Designing a nanobody against a halobacterial output domain

The target is the halobacterial output domain-containing protein from Natronoarchaeum: MDGTHSSAARATSADESPSAGPRSYDVPDGESPSRTVVTAVADALDVDPLSLPPLYDAIDPDALDAFLDSIEGSDHRLTFSYAGVSVEFDGASRLWISRA

The starting nanobody, numbered sequentially along its chain, is: QVQLVQSGGGLVQAGGSLRLSCAASVRISSFYSIGWYRQAPGKQRELVADIILEGMLLYADSGKGRFTISRDNAKNTVYLQMNRLKPEDTAVYYCHAAFNASGDDGAWGQGTQVTVSS

Here is the predicted structure of the unmutated complex.
Amino acid sequence: MDGTHSSAARATSADESPSAGPRSYDVPDGESPSRTVVTAVADALDVDPLSLPPLYDAIDPDALDAFLDSIEGSDHRLTFSYAGVSVEFDGASRLWISRA
Amino acid sequence: QVQLVQSGGGLVQAGGSLRLSCAASVRISSFYSIGWYRQAPGKQRELVADIILEGMLLYADSGKGRFTISRDNAKNTVYLQMNRLKPEDTAVYYCHAAFNASGDDGAWGQGTQVTVSS
């Protein structure tokens, strides 16, 4: 059950619209941003998280988490490509996923 | 000693585009980060965009949706594509490479003026 982003079951997960707009996801309290990336991308692509390539192939998960913590409160955005999509953080608690 | 040679820049009208280039004397993959800063008159030098650990891209909000950093490892060159330029983007732009997370022993390019007229 992929309930990691649901305050109600997968609030944006049923929207398979090919719109250009990014899908947004919250990082749950107590969860690392890097873990949220995997579940959010799986949801955006409508696939099982275990079928995705390892996040480490795109970015070191520990480095990502540490870097997001280091820029907390700044006016900076962090973005990278993973599994064919663009992942963007504006702070450590919210991310957007869009087609690359 | 590492050298960063910048090219591009100049005068452009608001709404226009420019691409800045920064060629490194060593492989870009040897850097912890390489990217762009800018300094407007009377202001502190500020981050514009940075590539960290080969794939992590950091952008300042001021250029959101308008600026794109990229790299060409074969040419040892990093680029900053600036679209929909505004007068507020007027500044000297500097390429910067860091060898580690602290940035203490980084290298700076010579700077290039970007002037956006209204």
């Amino acid at each position: 059950m992929d309930g990691t982003h649901s305050s109600a079951a997968r609030a944006t997960s049923a929207d398979e619209s090919p719109s250009a707009g990014p899908r947004s996801y919250d990082v749950p309290d107590g969860e690392s941003p890097s873990r949220t990336v995997v579940t959010a991308v799986a949801d955006a692509l409508d696939v099982d998280p275990l079928s995705l390539p390892p996040l480490y192939d795109a970015i070191d998960p520990d480095a990502l988490d540490a870097f997001l913590d280091s820029i907390e409160g700044s006016d900076h955005r962090l973005t990278f490509s993973y599994a064919g999509v663009s992942v963007e953080f504006d702070g450590a608690s919210r991310l957007w996923i869009s087609r690359a | 000693q590492v050298q960063l040679v910048q090219s591009g820049g100049g005068l452009v009208q608001a709404g226009g585009s420019l691409r800045l280039s920064c060629a490194a004397s060593v492989r870009i993959s040897s850097f912890y980060s390489i990217g762009w800063y800018r300094q407007a008159p009377g202001k502190q030098r500020e981050l514009v965009a940075d590539i960290i650990l080969e794939g992590m891209l950091l952008y300042a909000d001021s250029g959101k949706g308008r600026f794109t950093i990229s790299r060409d490892n074969a040419k040892n060159t990093v680029y900053l594509q600036m679209n929909r330029l505004k007068p507020e983007d007027t500044a000297v732009y500097y390429c910067h490479a860091a060898f580690n997370a602290s940035g203490d022993d980084g290298a700076w390019g010579q700077g290039t003026q970007v002037t956006v007229s209204s």

All structures and binding effects described here are computational predictions, and none comes from an experiment.

The first design changes L to T at position 57 and L to I at position 58, both in the binder's CDR2 loop, and predicted binding is much weaker. In the starting design, our reference, L57 forms a backbone hydrogen bond with T79 in a target strand, while L58 lies against the target's F67, H76 and L78. The variant cannot be placed on the target reliably, and we cannot tell which substitution is responsible.

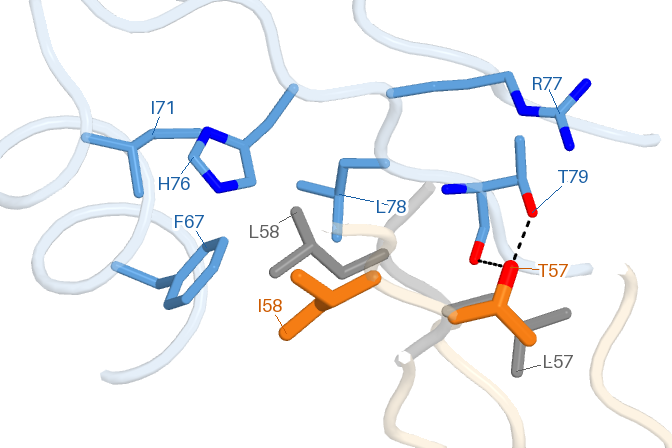
L to T at 57 and L to I at 58 near target F67, H76, L78 and T79, with old side chains gray, new ones orange and target residues blue. Only one of the repeated predictions is pictured each time, with dashes for its possible hydrogen bonds; the text goes by what most predictions agree on, which may be fewer bonds.

Changing Y to N at position 59 of CDR2 is computed to be unfavorable. The binder's Y59 hydrogen-bonds through its backbone to target R77 and rests against target T79. With asparagine, the binding arrangement becomes uncertain. Asparagine has the same backbone groups, so the loss of the broad aromatic side chain is a plausible cause.

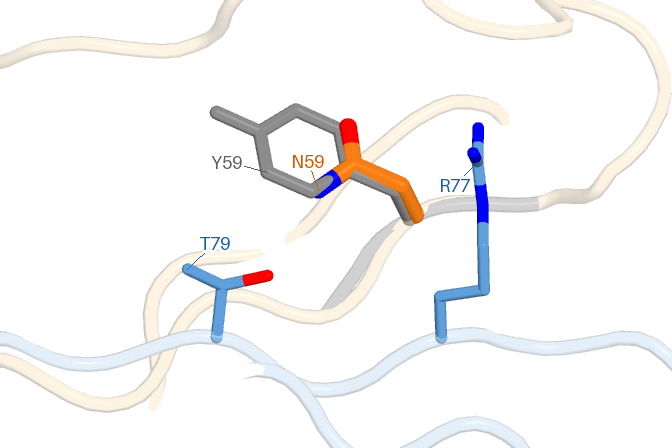
Y to N at binder position 59, with target R77 and T79.

With G to L at position 55, also in CDR2, predicted binding is essentially unchanged. Glycine only grazes the target's T79 and F80, and leucine adds just a faint touch on target A58. There seems to be room for a side chain, but little hydrophobic surface for it to cover. The starting design remains the reference.

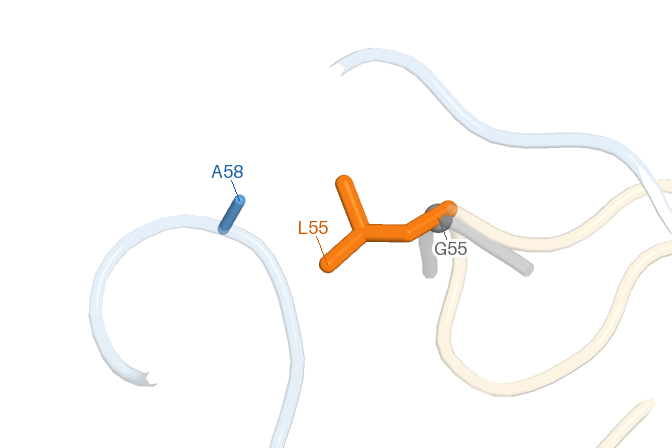
G to L at binder position 55, beside target A58.

The next design combines G to K at position 55 with Y to W at position 59, and it is predicted to bind better. Where glycine made only glancing contact, lysine donates a hydrogen bond to the backbone of target D57. Tryptophan keeps the backbone bond to target R77 and now lies against that residue instead of T79, a sensible pairing because aromatic rings sit well on arginine. Either change could supply the gain, and both enter the new reference.

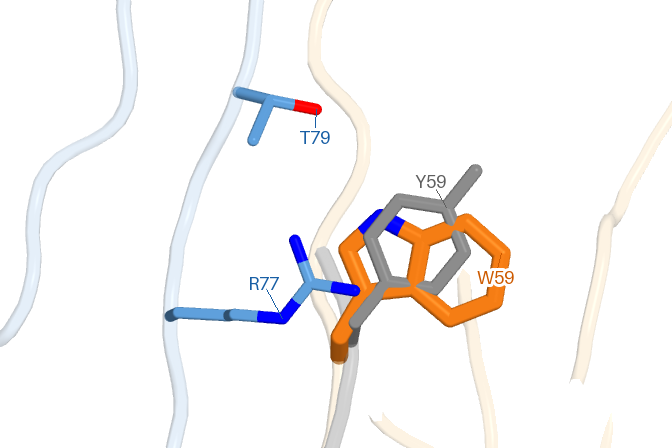
Y to W at binder position 59, with target R77 and T79.

When L becomes F at position 53 of CDR2, the modelled interface deteriorates sharply. The leucine only brushes A63 in a target helix, yet the phenylalanine variant has no dependable placement. So light a contact does not explain so large an effect, and the reference stays.

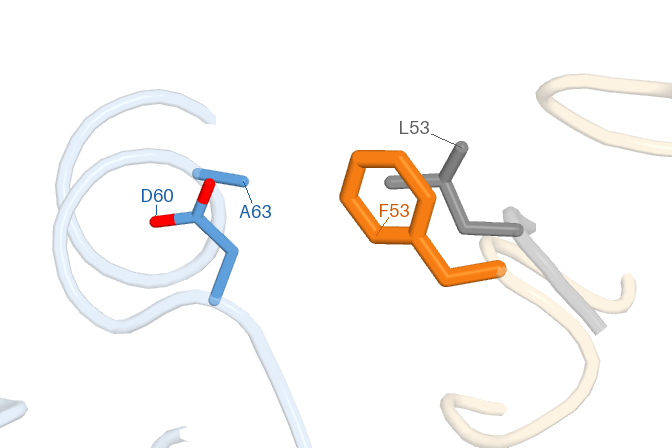
L to F at binder position 53, near target D60 and A63.

Substituting L to Y at position 58 also makes predicted binding far weaker. In the reference, this leucine fits among the target's F67, I71, H76 and L78, where a helix meets a strand. Tyrosine leaves the complex poorly defined, perhaps because its long, rigid ring does not fit that space.

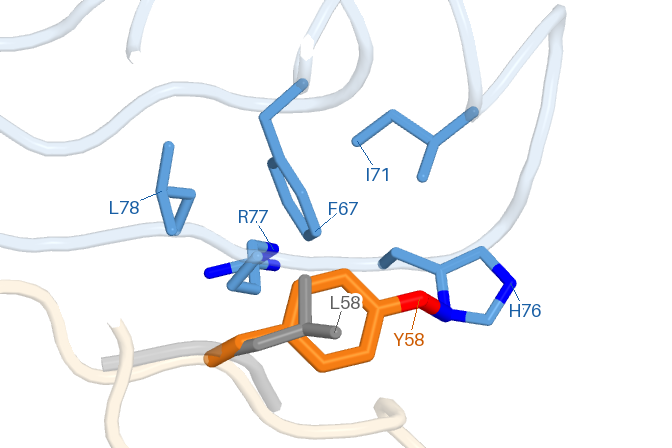
L to Y at binder position 58, among target F67, I71, H76 and L78.

A design with M to L at position 56 and L to S at position 57 is predicted to bind worse. The binder's M56, in CDR2, reaches a hydrophobic patch formed by target I59, L64 and L78. Leucine keeps I59 and L78 and picks up F80, but lets go of L64. Serine preserves the backbone bond to target T79. Shorter reach at 56 may be the cost, although serine's lower preference for a strand conformation could also contribute.

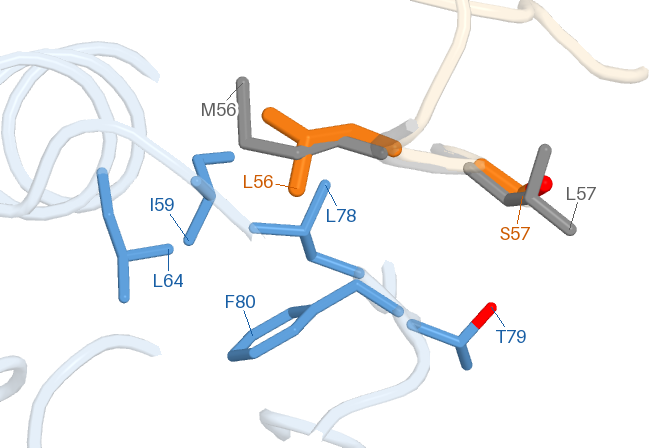
M to L at 56 and L to S at 57, with target I59, L64, L78, T79 and F80.

Changing I to M at position 52 of CDR2 is computed to be strongly unfavorable. Isoleucine sits against the ring of target F67, whereas the methionine variant finds no convincing arrangement. Both are hydrophobic, which suggests that shape matters: isoleucine branches at its beta carbon, next to the backbone, while methionine is long and flexible.

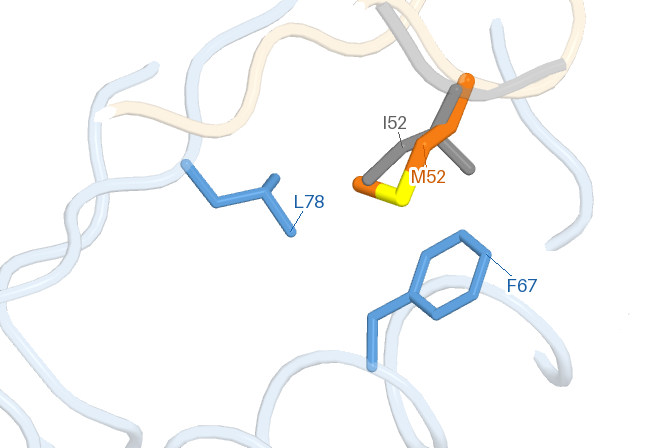
I to M at binder position 52, near target F67 and L78.

Pairing M to I at position 56 with W to Y at position 59 weakens predicted binding greatly. The reference has M56 against target I59, L64 and L78, and W59 against target R77. The variant's position on the target is too uncertain to say which contacts survive. Tyrosine was compatible with a defined interface in the starting design, so suspicion falls on isoleucine, though this pair cannot settle it.

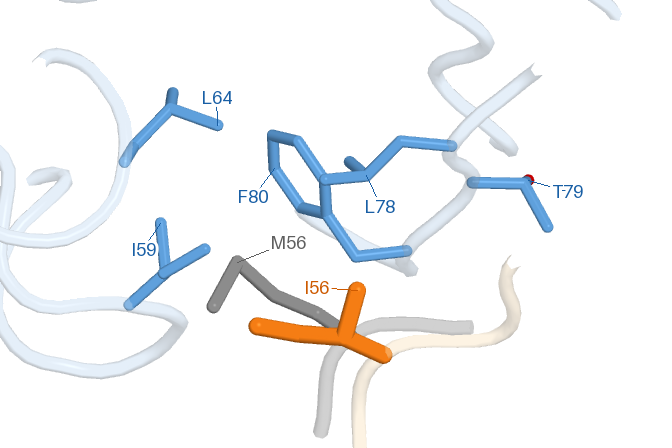
M to I at binder position 56, with target I59, L64, L78 and F80.

With I to V at position 52, the modelled interface improves. Valine keeps the contact with target F67, and the binder's K55 gains a hydrogen bond to the backbone of target A58. Valine retains the beta branch with one carbon fewer, which may let the loop settle more comfortably. This design becomes the reference.

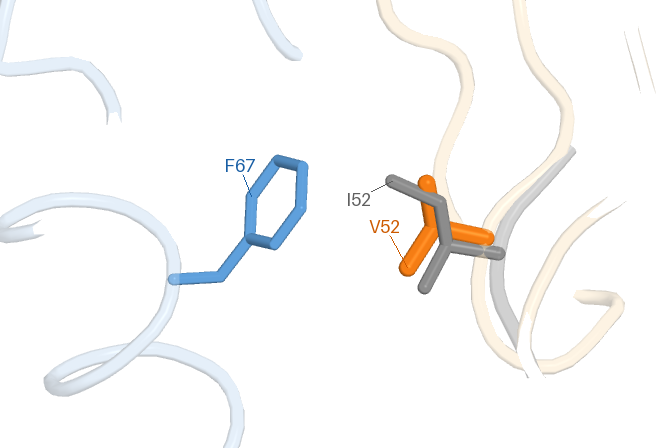
I to V at binder position 52, against target F67.

Changing L to P at position 57 gives a design predicted to bind far worse. The leucine's main contribution is its backbone hydrogen bond with target T79. Proline has no amide hydrogen to donate and restricts the backbone, so it probably disrupts this strand-like pairing. No trustworthy complex emerges.

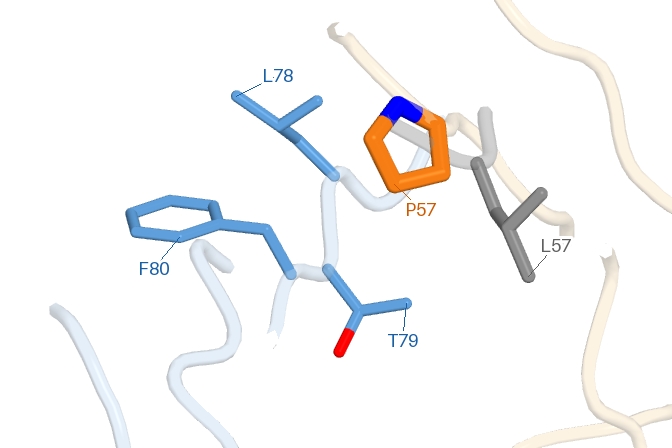
L to P at binder position 57, beside target L78, T79 and F80.

The combination of M to I at position 56 and W to Y at position 59 returns, now with V52 present, and is computed to be strongly unfavorable. This time the contacts can be read. Methionine touches target I59, L64, F67 and L78, but isoleucine keeps only I59 and L78, and the binder's Y32 also loses its contact with F67. Tyrosine retains the backbone bond to target R77 and rests against it. Gains elsewhere, including a backbone bond from binder D61 to target D75, do not compensate. Lost contact with the helix bearing L64 and F67 is a likely explanation.

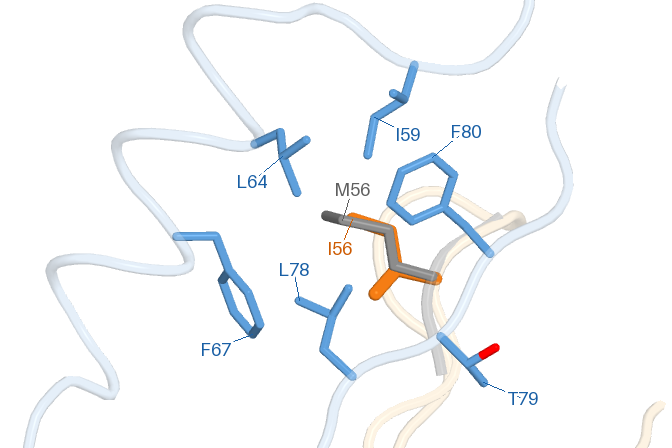
M to I at binder position 56, with target I59, L64, F67 and L78.

For L to V at position 53, predicted binding is much weaker. Leucine again has only a marginal contact with target A63, and valine leaves the docking unresolved. A larger and a smaller side chain have both fared badly, so leucine may help shape the loop, but the contacts do not show this.

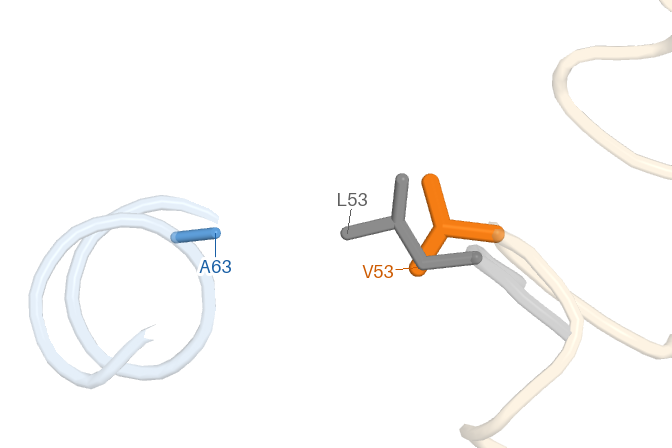
L to V at binder position 53, near target A63.

The design with L to I at position 57 and L to N at position 58 is predicted to bind better. Isoleucine keeps the backbone bond to target T79 and is well suited to a strand. Asparagine gives up leucine's contacts with target I71 and L78, stays against F67 and H76, and adds a hydrogen bond to H76. A partly polar site can favor a compact polar side chain, although the two substitutions are not tested separately. Both are carried into the new reference.

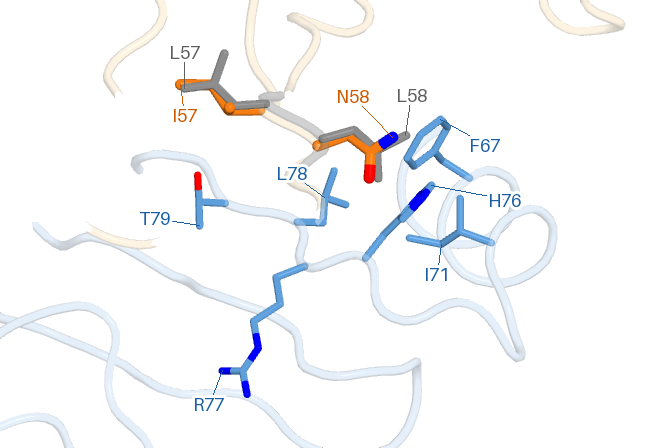
L to I at 57 and L to N at 58, with target F67, I71, H76, L78 and T79.

With V to L at position 52 and N to H at position 58, the modelled interface deteriorates. Leucine still touches target F67. Histidine keeps asparagine's contacts, including the hydrogen bond to target H76, and adds I71. However, the binder's M56 loses target L64. The two larger side chains may together nudge the loop off its seat, so an added local contact need not help the whole interface.

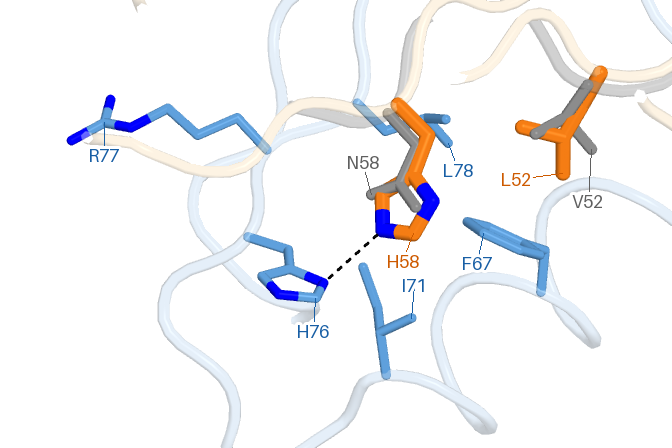
V to L at 52 and N to H at 58, with target F67, I71 and H76.

Changing Y to Q at position 32, in CDR1, is computed to be highly unfavorable. Tyrosine only lightly touches target F67 in the reference, and glutamine makes no consistent contact with the target. That small loss hardly accounts for the outcome, and the ring may also support the binder's own loops.

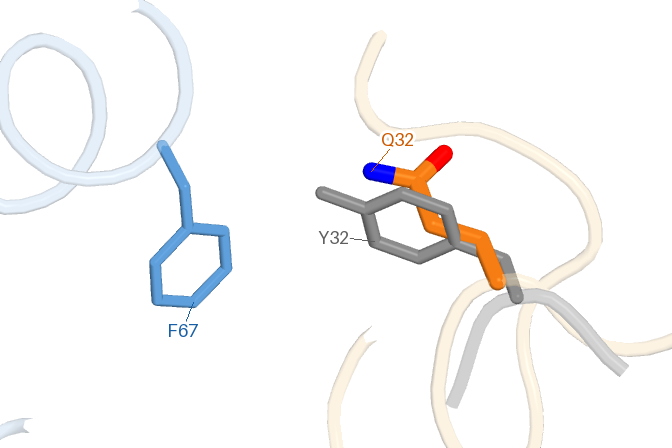
Y to Q at binder position 32, near target F67.

Combining V to L at position 52 with M to Q at position 56 makes predicted binding far weaker. In the reference, V52 touches target F67, and M56 contacts target I59, L64, F67, L78 and F80. The variant has no reliable binding arrangement. Glutamine is nearly as long as methionine, but burying its amide in this oily pocket should be costly. Leucine at 52 may share the blame.

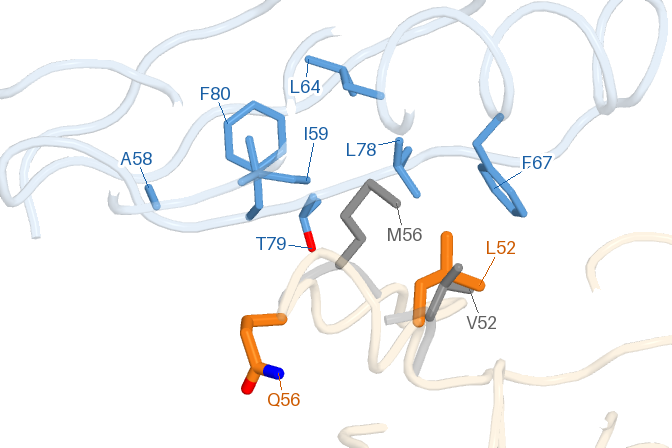
V to L at 52 and M to Q at 56, laid onto the earlier design's pose, with target I59, L64, F67, L78 and F80.

A design with only M to V at position 56 is predicted to bind much worse. Valine retains target I59, L78 and F80 but misses L64 and F67. New contacts from binder L53 to target I59 and A63, and from binder W59 to target R77, do not make up the difference. This substitution isolates position 56 and supports the inference that its side chain must reach across the pocket to the helix.

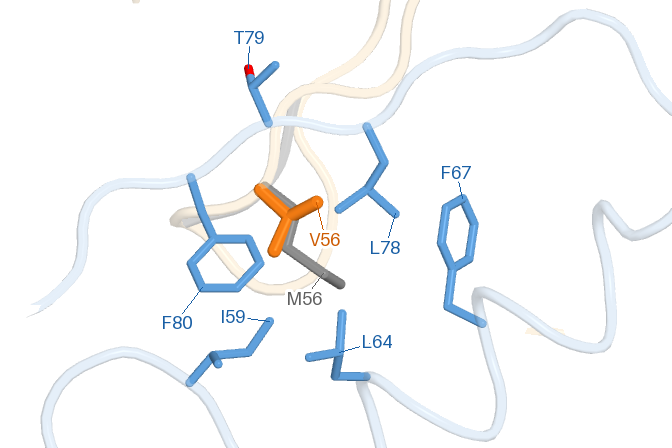
M to V at binder position 56, with target I59, L64, F67, L78 and F80.

The best design overall is therefore the reference carrying V52, K55, I57, N58 and W59. It has a confidently modelled interface and is predicted to bind far better than the starting nanobody.

Its sequence is: QVQLVQSGGGLVQAGGSLRLSCAASVRISSFYSIGWYRQAPGKQRELVADIVLEKMINWADSGKGRFTISRDNAKNTVYLQMNRLKPEDTAVYYCHAAFNASGDDGAWGQGTQVTVSS

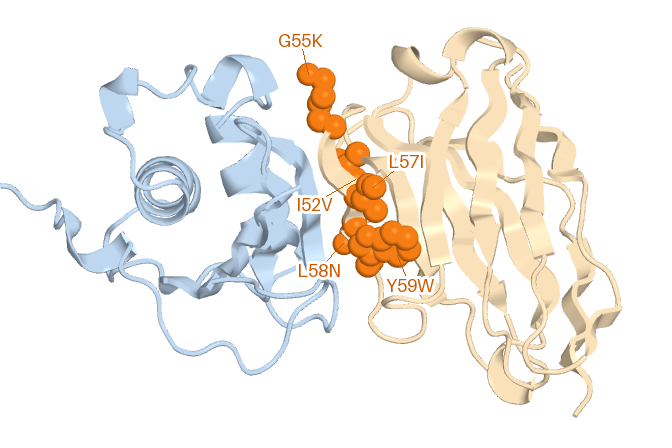
The whole final complex, with the target pale blue, the binder pale orange and side chains that differ from the start as orange spheres.

For this target, the predictions favor a CDR2 that pairs with a strand while filling the hydrophobic pocket beside it. Binder position 56 needs a long, flexible, nonpolar side chain, with methionine reaching target I59, L64, F67, L78 and F80. Positions 57 and 59 supply backbone hydrogen bonds to target T79 and R77, and do best with isoleucine or leucine at 57 and a large aromatic at 59. Position 52 favors a small beta-branched residue against target F67. The best design also uses asparagine at 58 to bond with target H76 and lysine at 55 to bond with the backbone of target A58, though each arrived with a partner substitution. In the framework, which is never varied, L47 touches target H76 and D61 forms a salt bridge with target R77.

The predictions argue against branched or polar residues at 56, proline at 57, bulky rings at 58, asparagine at 59, and methionine or probably leucine at 52. They also favor keeping the binder's L53 and Y32, whose light contacts understate how costly the tested replacements are computed to be.